# Antibody mutations at a helical site on a Rhododendron cystatin

A glutamate on a helix of the target, a cystatin domain-containing protein from Rhododendron, lay among loops from both chains of the starting antibody Fv. Its neighbours were arginines, another glutamate and a loop bearing hydrophobic side chains.

Target sequence: MQGFDVGDIPGYVFVPVRPFVLYCRESLERIEGYAKFALDDYNKRNNTTYQIVKALKANVDVRTYYITFQVKDMAGSGSGSPTLNFQAKVETFQGQETVLFVAPEP

Starting Fv: VH: QVQLQESGPGLVKPSQTLSLTCTVSAYTIGKYDPWNWIRQHPGKGLEWIGYILGTGSTYYNPSLKSRVTISRDTSKNQFSLKLSSVTAADTAVYYCARKEPPIEPFSWGQGTTLTVSS VL: DIQMTQSPSSLSASVGDRVTITCRASQNIDNRLAWYQQKPGKVPKPLIYSASSLASGVPSRFSGSGSGTDFTLTISSLQPEDVATYFCHQSYSDTRTFGAGTKLELK

Co-folded model of the target and the binder:
Amino acid sequence: MQGFDVGDIPGYVFVPVRPFVLYCRESLERIEGYAKFALDDYNKRNNTTYQIVKALKANVDVRTYYITFQVKDMAGSGSGSPTLNFQAKVETFQGQETVLFVAPEP
Amino acid sequence: QVQLQESGPGLVKPSQTLSLTCTVSAYTIGKYDPWNWIRQHPGKGLEWIGYILGTGSTYYNPSLKSRVTISRDTSKNQFSLKLSSVTAADTAVYYCARKEPPIEPFSWGQGTTLTVSS
Amino acid sequence: DIQMTQSPSSLSASVGDRVTITCRASQNIDNRLAWYQQKPGKVPKPLIYSASSLASGVPSRFSGSGSGTDFTLTISSLQPEDVATYFCHQSYSDTRTFGAGTKLELK
Repeated sequence: MQGFDVGDIPGYVFVPVRPFVLYCRESLERIEGYAKFALDDYNKRNNTTYQIVKALKANVDVRTYYITFQVKDMAGSGSGSPTLNFQAKVETFQGQETVLFVAPEP
Repeated sequence: QVQLQESGPGLVKPSQTLSLTCTVSAYTIGKYDPWNWIRQHPGKGLEWIGYILGTGSTYYNPSLKSRVTISRDTSKNQFSLKLSSVTAADTAVYYCARKEPPIEPFSWGQGTTLTVSS
Repeated sequence: DIQMTQSPSSLSASVGDRVTITCRASQNIDNRLAWYQQKPGKVPKPLIYSASSLASGVPSRFSGSGSGTDFTLTISSLQPEDVATYFCHQSYSDTRTFGAGTKLELK
């Protein structure tokens, strides 16, 4: 999925899609918020009950965020519910979010 | 091109609470945008006061935290600063400013002078 | 808190000189460093963001470099209108901090 896998990019290099690092509470709150927004859309469309565990990484192109995050399935009741990774593409414009893509990571 | 305009009383007496409002135009305050208050004392450098996200989450300069409240009114596209128990040391130019992570420089308001005097 | 140590605190230079101002962070801030220019009685104006990216409308004689803890603002050929105070600022942590500033004057 284009935009989800970029390497380390030195600060002096300008590229369209850049790592969006999760160093502070502002950045974490943003990325987890977008991931939860996308996951809620996925759950509604697919009749699933996944819950976010944590954000793993993010990349950004101007106002489009490419987020990889870990989820677990809340439908299971047994111990050790399995986790899996999801990818979401979320666009922001004038304070509004749009889910462009959300699915399990291949 | 976001535009920011501070408004407030200009003069406040010691021990009172100063109250400033920043009106945002040409851009809607989003959930996760950090909206900042920064001040500059006469002839001195810049001091960051704090920020608020559109979600209402706040983060304050530890040196001011006990006296600072930042709030927002998303319906009016505004955010506000209250600083309690002011003294002459709080006399400064107060700026509101927006900073978005991929574009790191602040977009600054024009600033408003707040004088604390008897 | 991340402390930003700016040097020198002031300097004088002639028109055409290459001017270098430095900023050192007390811990790694990756490229989360901006430079601002402030003329007397004016609001700060952004020059550089993300350590090395030139802000809109800023002349190409301004450049920024560095990452991690050591950062430099360079004016390749000083012009009279560059007389100002220059501040660095980090946005790596939630507690934003500014350098104390460098006052640049003409000889």

All structures and outcomes here were computationally predicted, and none was tested experimentally. Antibody residues are marked HC (heavy chain) or LC (light chain) and numbered sequentially along each chain; unmarked residues belong to the target.

That glutamate, Glu26, formed a salt bridge with LC Arg96 and lay against HC Pro34 and HC Tyr51. Further along the helix, HC Asp33 paired with Arg30, while HC Thr55 and HC Ser57 hydrogen-bonded to Glu29. Each variant was compared with the baseline, the best design up to that point.

## HC Tyr32Ser, Tyr59Thr and Glu100Pro

Combining HC Tyr32Ser, Tyr59Thr and Glu100Pro was predicted to weaken binding, and the starting design remained the baseline. In CDR-H1, HC Tyr32 had covered Glu29, Arg30, Gly33 and Tyr34, with a hydrogen bond to Arg30 involving backbone. Serine reached only Arg30. HC Thr59 hydrogen-bonded to Arg25, HC Pro100 grazed Arg30, and HC Lys31 gained a salt bridge to Glu97. These additions probably could not replace a broad ring lying over the helix, where glycine leaves room for one.

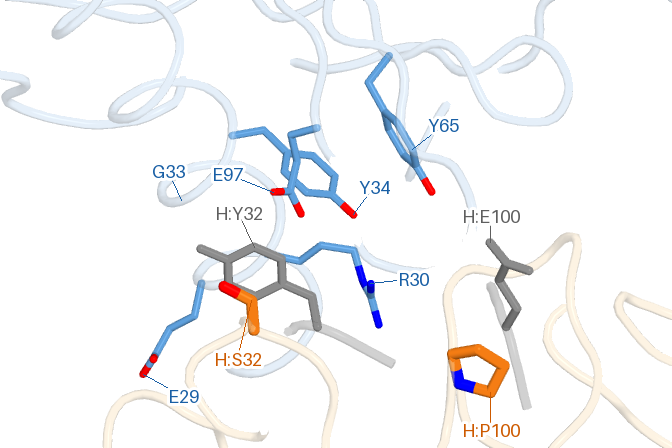
HC Tyr32Ser and Glu100Pro near Glu29, Arg30, Gly33 and Tyr34, with old side chains gray, new ones orange and target residues blue. These views use one predicted model apiece and draw its polar contacts as dashes; the text follows the consensus of the predictions, so the two can differ.

## HC Gly30Leu and Leu53His, LC Asp30Asn

With HC Gly30Leu, HC Leu53His and LC Asp30Asn, predicted affinity was far lower, so none was kept. HC Gly30 had just brushed Gly95, HC Leu53 had rested against Glu29, and LC Asp30 had hydrogen-bonded to Tyr23. The variant could not be placed reliably on the target. Crowding near Gly95 or a poorer acceptor for the Tyr23 hydroxyl are possible causes.

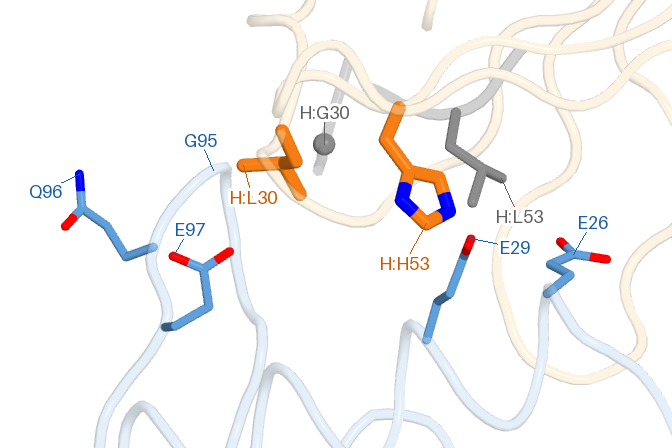
HC Gly30Leu and Leu53His with Glu26, Glu29 and Gly95.

## HC Glu100Asp and Pro105Ile, LC Asn31Asp

The modelled interaction got stronger with HC Glu100Asp, HC Pro105Ile and LC Asn31Asp, and this variant became the baseline. None of these positions held a steady target contact before or after. Instead, HC Lys99 gained a salt bridge to Glu26, LC Arg32 met Val21, and LC Asp94 met Cys24. The mutations may have resettled the loops around them, but the contacts did not reveal which mattered.

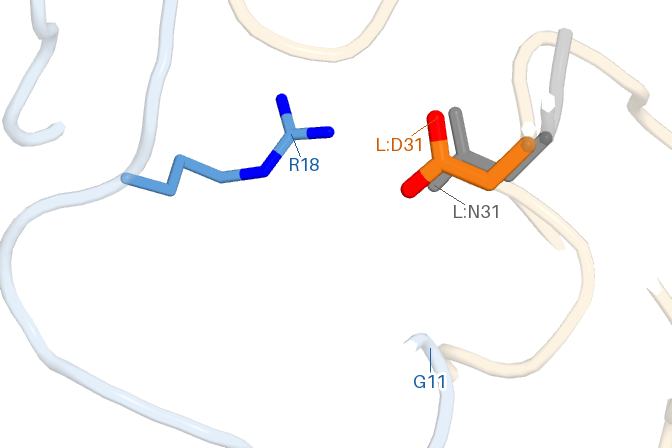
LC Asn31Asp with Gly11 and Arg18.

## HC Leu53Tyr, LC Asp30Glu and Asp31Asn

HC Leu53Tyr, LC Asp30Glu and the reversion LC Asp31Asn were together predicted to be beneficial, and all were carried into a new baseline. Leucine in CDR-H2 had touched only Glu29; tyrosine lay against both Glu26 and Glu29 and hydrogen-bonded to the Glu26 backbone. A ring with a polar tip plausibly suited this stretch, covering the glutamates' aliphatic stems while reaching the main chain.

The longer LC Glu30 kept the hydrogen bond to Tyr23 and also leaned against that residue, whereas LC Asn31 made no steady contact. Elsewhere, HC Lys31 gained a backbone hydrogen bond with Glu97, and HC Thr55 lost its bond to Glu29.

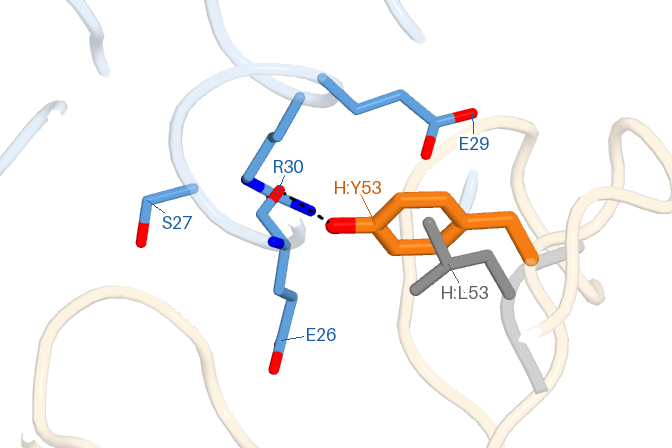
HC Leu53Tyr with Glu26, Ser27, Glu29 and Arg30.

## HC Thr28Ser, Tyr53His and Tyr59Trp

The set HC Thr28Ser, Tyr53His and Tyr59Trp was predicted to be severely damaging and was discarded. HC His53 retained Glu29 but lost Glu26, probably for lack of reach. HC Ser28 only skimmed Gln94, where threonine had made a backbone-to-backbone hydrogen bond, and HC Lys31 lost its bond with Glu97. HC Trp59 lay against Arg25 as tyrosine had, so the larger ring found no new partner.

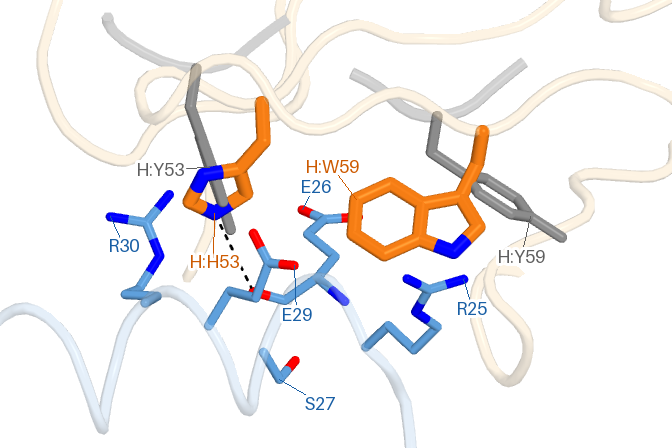
HC Tyr53His and Tyr59Trp with Arg25, Glu26 and Glu29.

## HC Tyr51Arg and Ser57Tyr, LC Glu30Met

Introducing HC Tyr51Arg, HC Ser57Tyr and LC Glu30Met was predicted to weaken binding greatly, leaving the baseline unchanged. The original residues had engaged Glu26, Glu29 and Tyr23, respectively, and no dependable complex emerged without them. Arginine might seem a natural partner for Glu26, but HC Lys99 and LC Arg96 already served it, so another cation may have been unwelcome. Methionine also could not reproduce the carboxylate's bond to Tyr23.

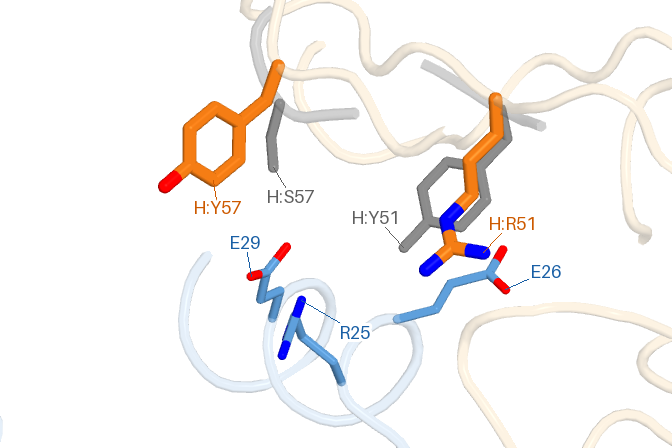
HC Tyr51Arg and Ser57Tyr with Arg25, Glu26 and Glu29.

## HC Tyr27Lys, Tyr32Phe and Tyr53Ser

Predicted affinity for the variant with HC Tyr27Lys, Tyr32Phe and Tyr53Ser was much lower, and it was set aside. HC Lys27 scarcely met Gln94, whereas tyrosine had covered Gln94 and Gly95. HC Phe32 kept Gly33 and Tyr34 but traded Glu29 and Arg30 for Phe37 and Glu97, hinting that an aromatic ring alone did not fix its position. HC Ser53 hydrogen-bonded to Glu29 but left Glu26. HC Tyr51 picked up a bond to the Glu26 backbone, evidently without making up for the losses.

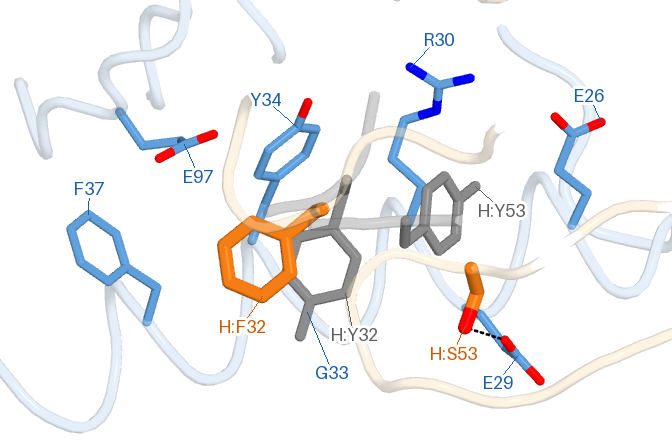
HC Tyr32Phe and Tyr53Ser with Glu26, Glu29, Arg30, Tyr34, Phe37 and Glu97.

## HC Gly30His, LC Glu30Met and Ser50Val

HC Gly30His, LC Glu30Met and LC Ser50Val made the modelled interaction far weaker, and the baseline stood. Locally, histidine looked productive, hydrogen-bonding to Glu97 and the Gly95 backbone, which glycine had only brushed. However, its neighbours HC Thr28 and HC Lys31 lost their bonds with Gln94 and Glu97, suggesting that the added bulk displaced CDR-H1. LC Met30 abandoned Tyr23 for Val21, and LC position 50 had no steady contact either way.

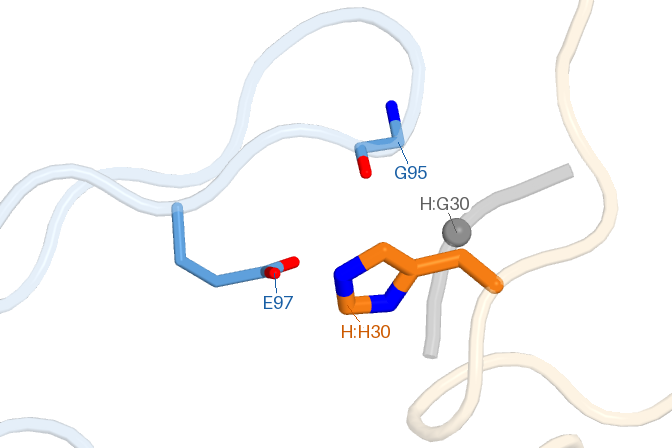
HC Gly30His with Gly95 and Glu97.

## HC Ala26Thr, Tyr51Asn and Pro101Leu

Together, HC Ala26Thr, Tyr51Asn and Pro101Leu were predicted to be strongly deleterious and were dropped. The antibody shifted on the target. In CDR-H3, HC Leu101 kept proline's contact with Arg30 and gained a backbone hydrogen bond with Arg63, but lost Phe20. HC Asn51 hydrogen-bonded to Glu26 in place of the ring contact, while HC Thr26, like alanine, made no steady contact. The HC Thr28 and HC Lys31 bonds disappeared too. Losing a rigid proline or a supporting ring could have caused the shift.

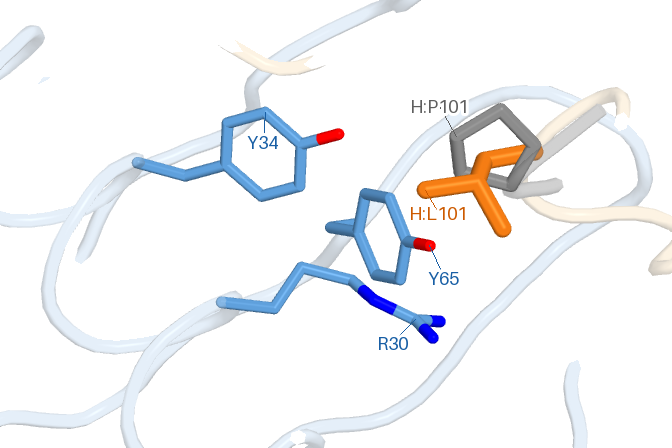
HC Pro101Leu with Arg30, Tyr34 and Tyr65, the old binder overlaid on the new pose.

## HC Tyr53Leu and Lys99His, LC Arg32Val

For HC Tyr53Leu, HC Lys99His and LC Arg32Val, predicted affinity was far lower, so the baseline was retained. HC Leu53 again touched only Glu29. HC His99, shorter than lysine and usually neutral, lost the salt bridge to Glu26. LC Val32 merely grazed Tyr23, whereas arginine had hydrogen-bonded to it and lain against both it and Val21. The HC Asp33 salt bridge to Arg30 also broke, so the loss probably reflected a broad erosion of polar contacts.

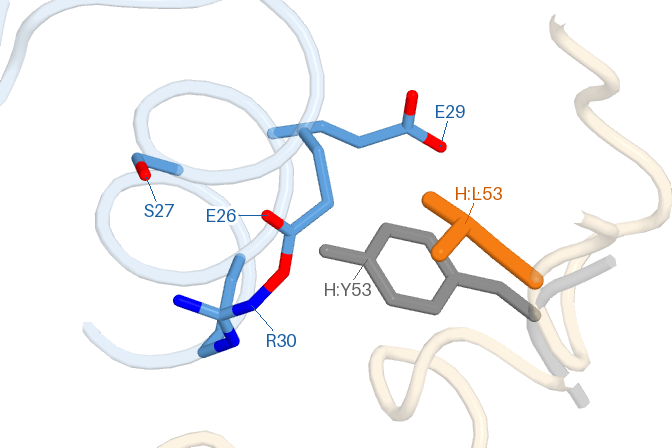
HC Tyr53Leu with Glu26, Ser27, Glu29 and Arg30.

## HC Tyr32Arg, Asp33Gln and Tyr53His

A much weaker modelled interaction followed from HC Tyr32Arg, Asp33Gln and Tyr53His, and none was adopted. With no trustworthy binding mode, only the old contacts offered clues. The mutations removed both tyrosines spanning the helix and the acid paired with Arg30, while putting a positive charge where it might repel that arginine.

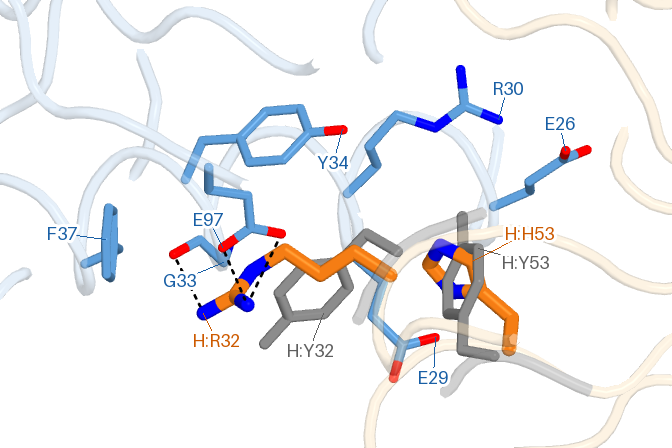
HC Tyr32Arg and Tyr53His with Glu26, Glu29, Arg30 and Tyr34.

## HC Thr28Asn, Tyr51His and Pro102His

HC Thr28Asn, Tyr51His and Pro102His were predicted to be highly damaging in combination, and the baseline held. The complex was too uncertain to interpret. HC Pro102 had rested on Val60 and made a backbone hydrogen bond with Arg18; a larger, polar histidine may have fitted that spot poorly. The contacts of HC Thr28 with Gln94 and HC Tyr51 with Glu26 were also at stake.

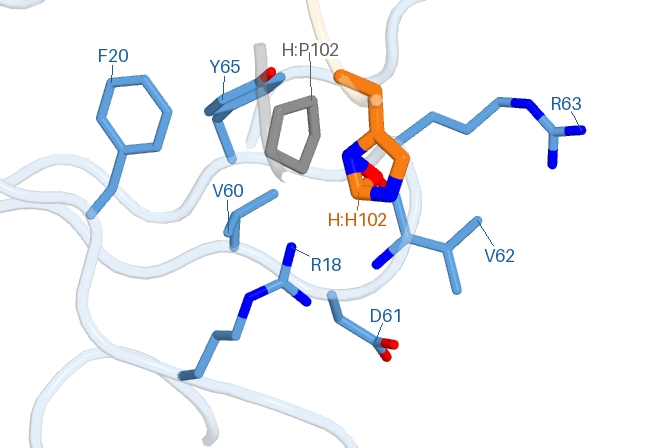
HC Pro102His with Arg18, Phe20, Val60 and Val62.

## HC Tyr27Ala, Asp33Ser and Pro101Val

The variant carrying HC Tyr27Ala, Asp33Ser and Pro101Val was predicted to weaken binding sharply and was not pursued. It found no well-defined position on the target. Alanine lacked the ring that had covered Gln94 and Gly95, serine lacked the charge for Arg30, and valine lacked the rigidity of the proline beside Phe20 and Arg30. Any of these could have contributed.

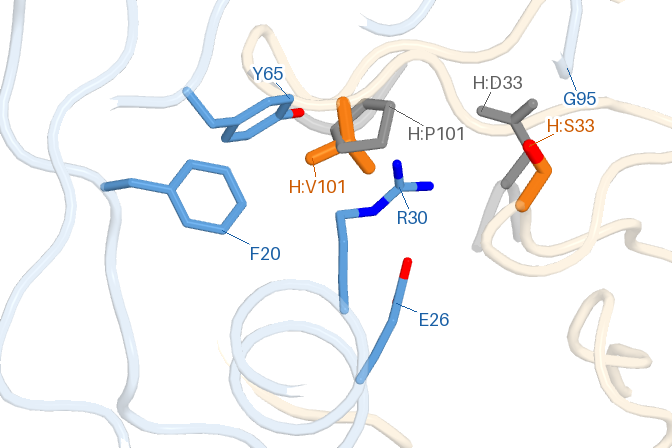
HC Pro101Val and Asp33Ser with Phe20, Glu26 and Arg30.

## HC Tyr53Leu, LC Glu30Asp and Arg32Ile

With HC Tyr53Leu, LC Glu30Asp and LC Arg32Ile, the modelled interaction got weaker, and the baseline stayed. HC Leu53 gave up Glu26, although HC Thr55 recovered its bond to Glu29. LC Asp30 was left just brushing Tyr23, and LC Ile32 kept only Val21. Since aspartate had bonded to Tyr23 when LC Arg32 was present, the arginine may have helped organize this corner. The HC Asp33 salt bridge was lost again.

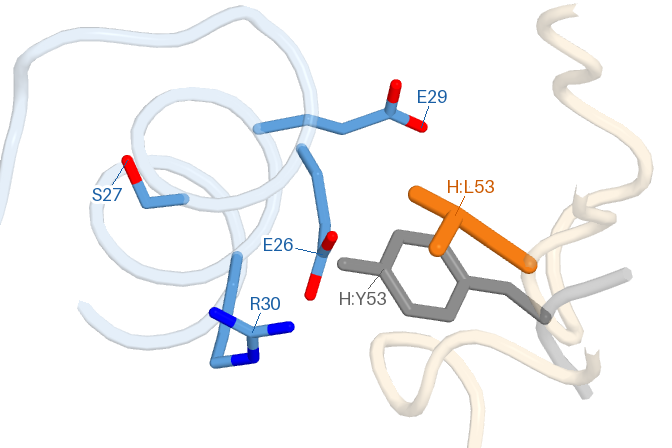
HC Tyr53Leu alongside Glu26, Glu29 and Arg30.

## HC Tyr27Ala, Tyr51Lys and Ile103Leu

HC Tyr27Ala, Tyr51Lys and Ile103Leu were jointly predicted to be very deleterious and were not kept. No reliable arrangement of the complex was found. HC Ile103 had only skimmed Arg18, making the rings lost from Gln94, Gly95 and Glu26 the likelier causes. Like arginine earlier, lysine at HC position 51 belonged to a variant that fared poorly despite the nearby acid.

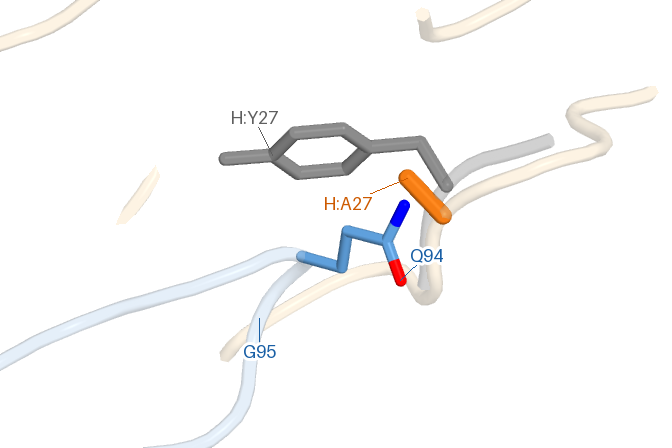
HC Tyr27Ala with Gln94 and Gly95.

## The best design and what the target favored

The best design differed from the start by HC Leu53Tyr, Glu100Asp and Pro105Ile and LC Asp30Glu. Its predicted affinity was far higher, and its interface was modelled with confidence.

Final Fv: VH: QVQLQESGPGLVKPSQTLSLTCTVSAYTIGKYDPWNWIRQHPGKGLEWIGYIYGTGSTYYNPSLKSRVTISRDTSKNQFSLKLSSVTAADTAVYYCARKDPPIEIFSWGQGTTLTVSS VL: DIQMTQSPSSLSASVGDRVTITCRASQNIENRLAWYQQKPGKVPKPLIYSASSLASGVPSRFSGSGSGTDFTLTISSLQPEDVATYFCHQSYSDTRTFGAGTKLELK

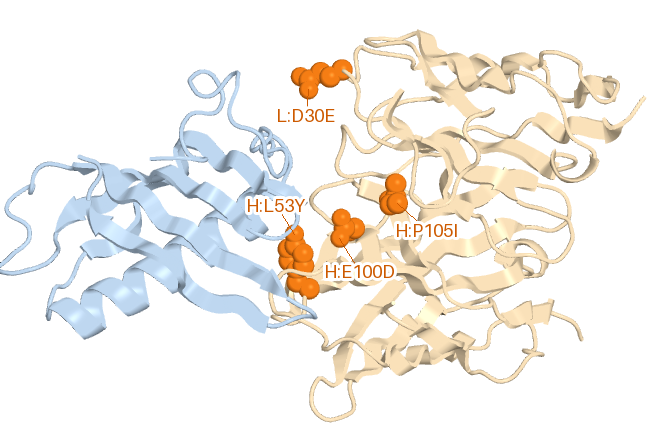
The whole final complex, with the target pale blue, the binder pale orange and side chains that differ from the start as orange spheres.

Because mutations always came in groups, preferences at individual positions remained inferences. On the helix, the predictions favored complementary charges surrounded by rings: HC Lys99 and LC Arg96 for Glu26, HC Asp33 for Arg30, and tyrosines at HC positions 32, 51 and 53. A small hydroxyl side chain at HC position 57 served Glu29.

At the edges, they favored LC Glu30 and LC Arg32 around Tyr23, and compact prolines at HC positions 101 and 102 against Phe20 and Val60. Beside Gln94, Gly95 and Glu97, they favored a ring at HC position 27 and glycine at HC position 30, with the backbone bonds of HC Thr28 and HC Lys31 intact.

The predictions argued against shrinking the central tyrosines, neutralizing the salt bridges, adding a cation at HC position 51, or replacing the polar partners of Tyr23 with hydrophobic residues. New hydrogen bonds were no guarantee of higher predicted affinity when established contacts were lost along the way.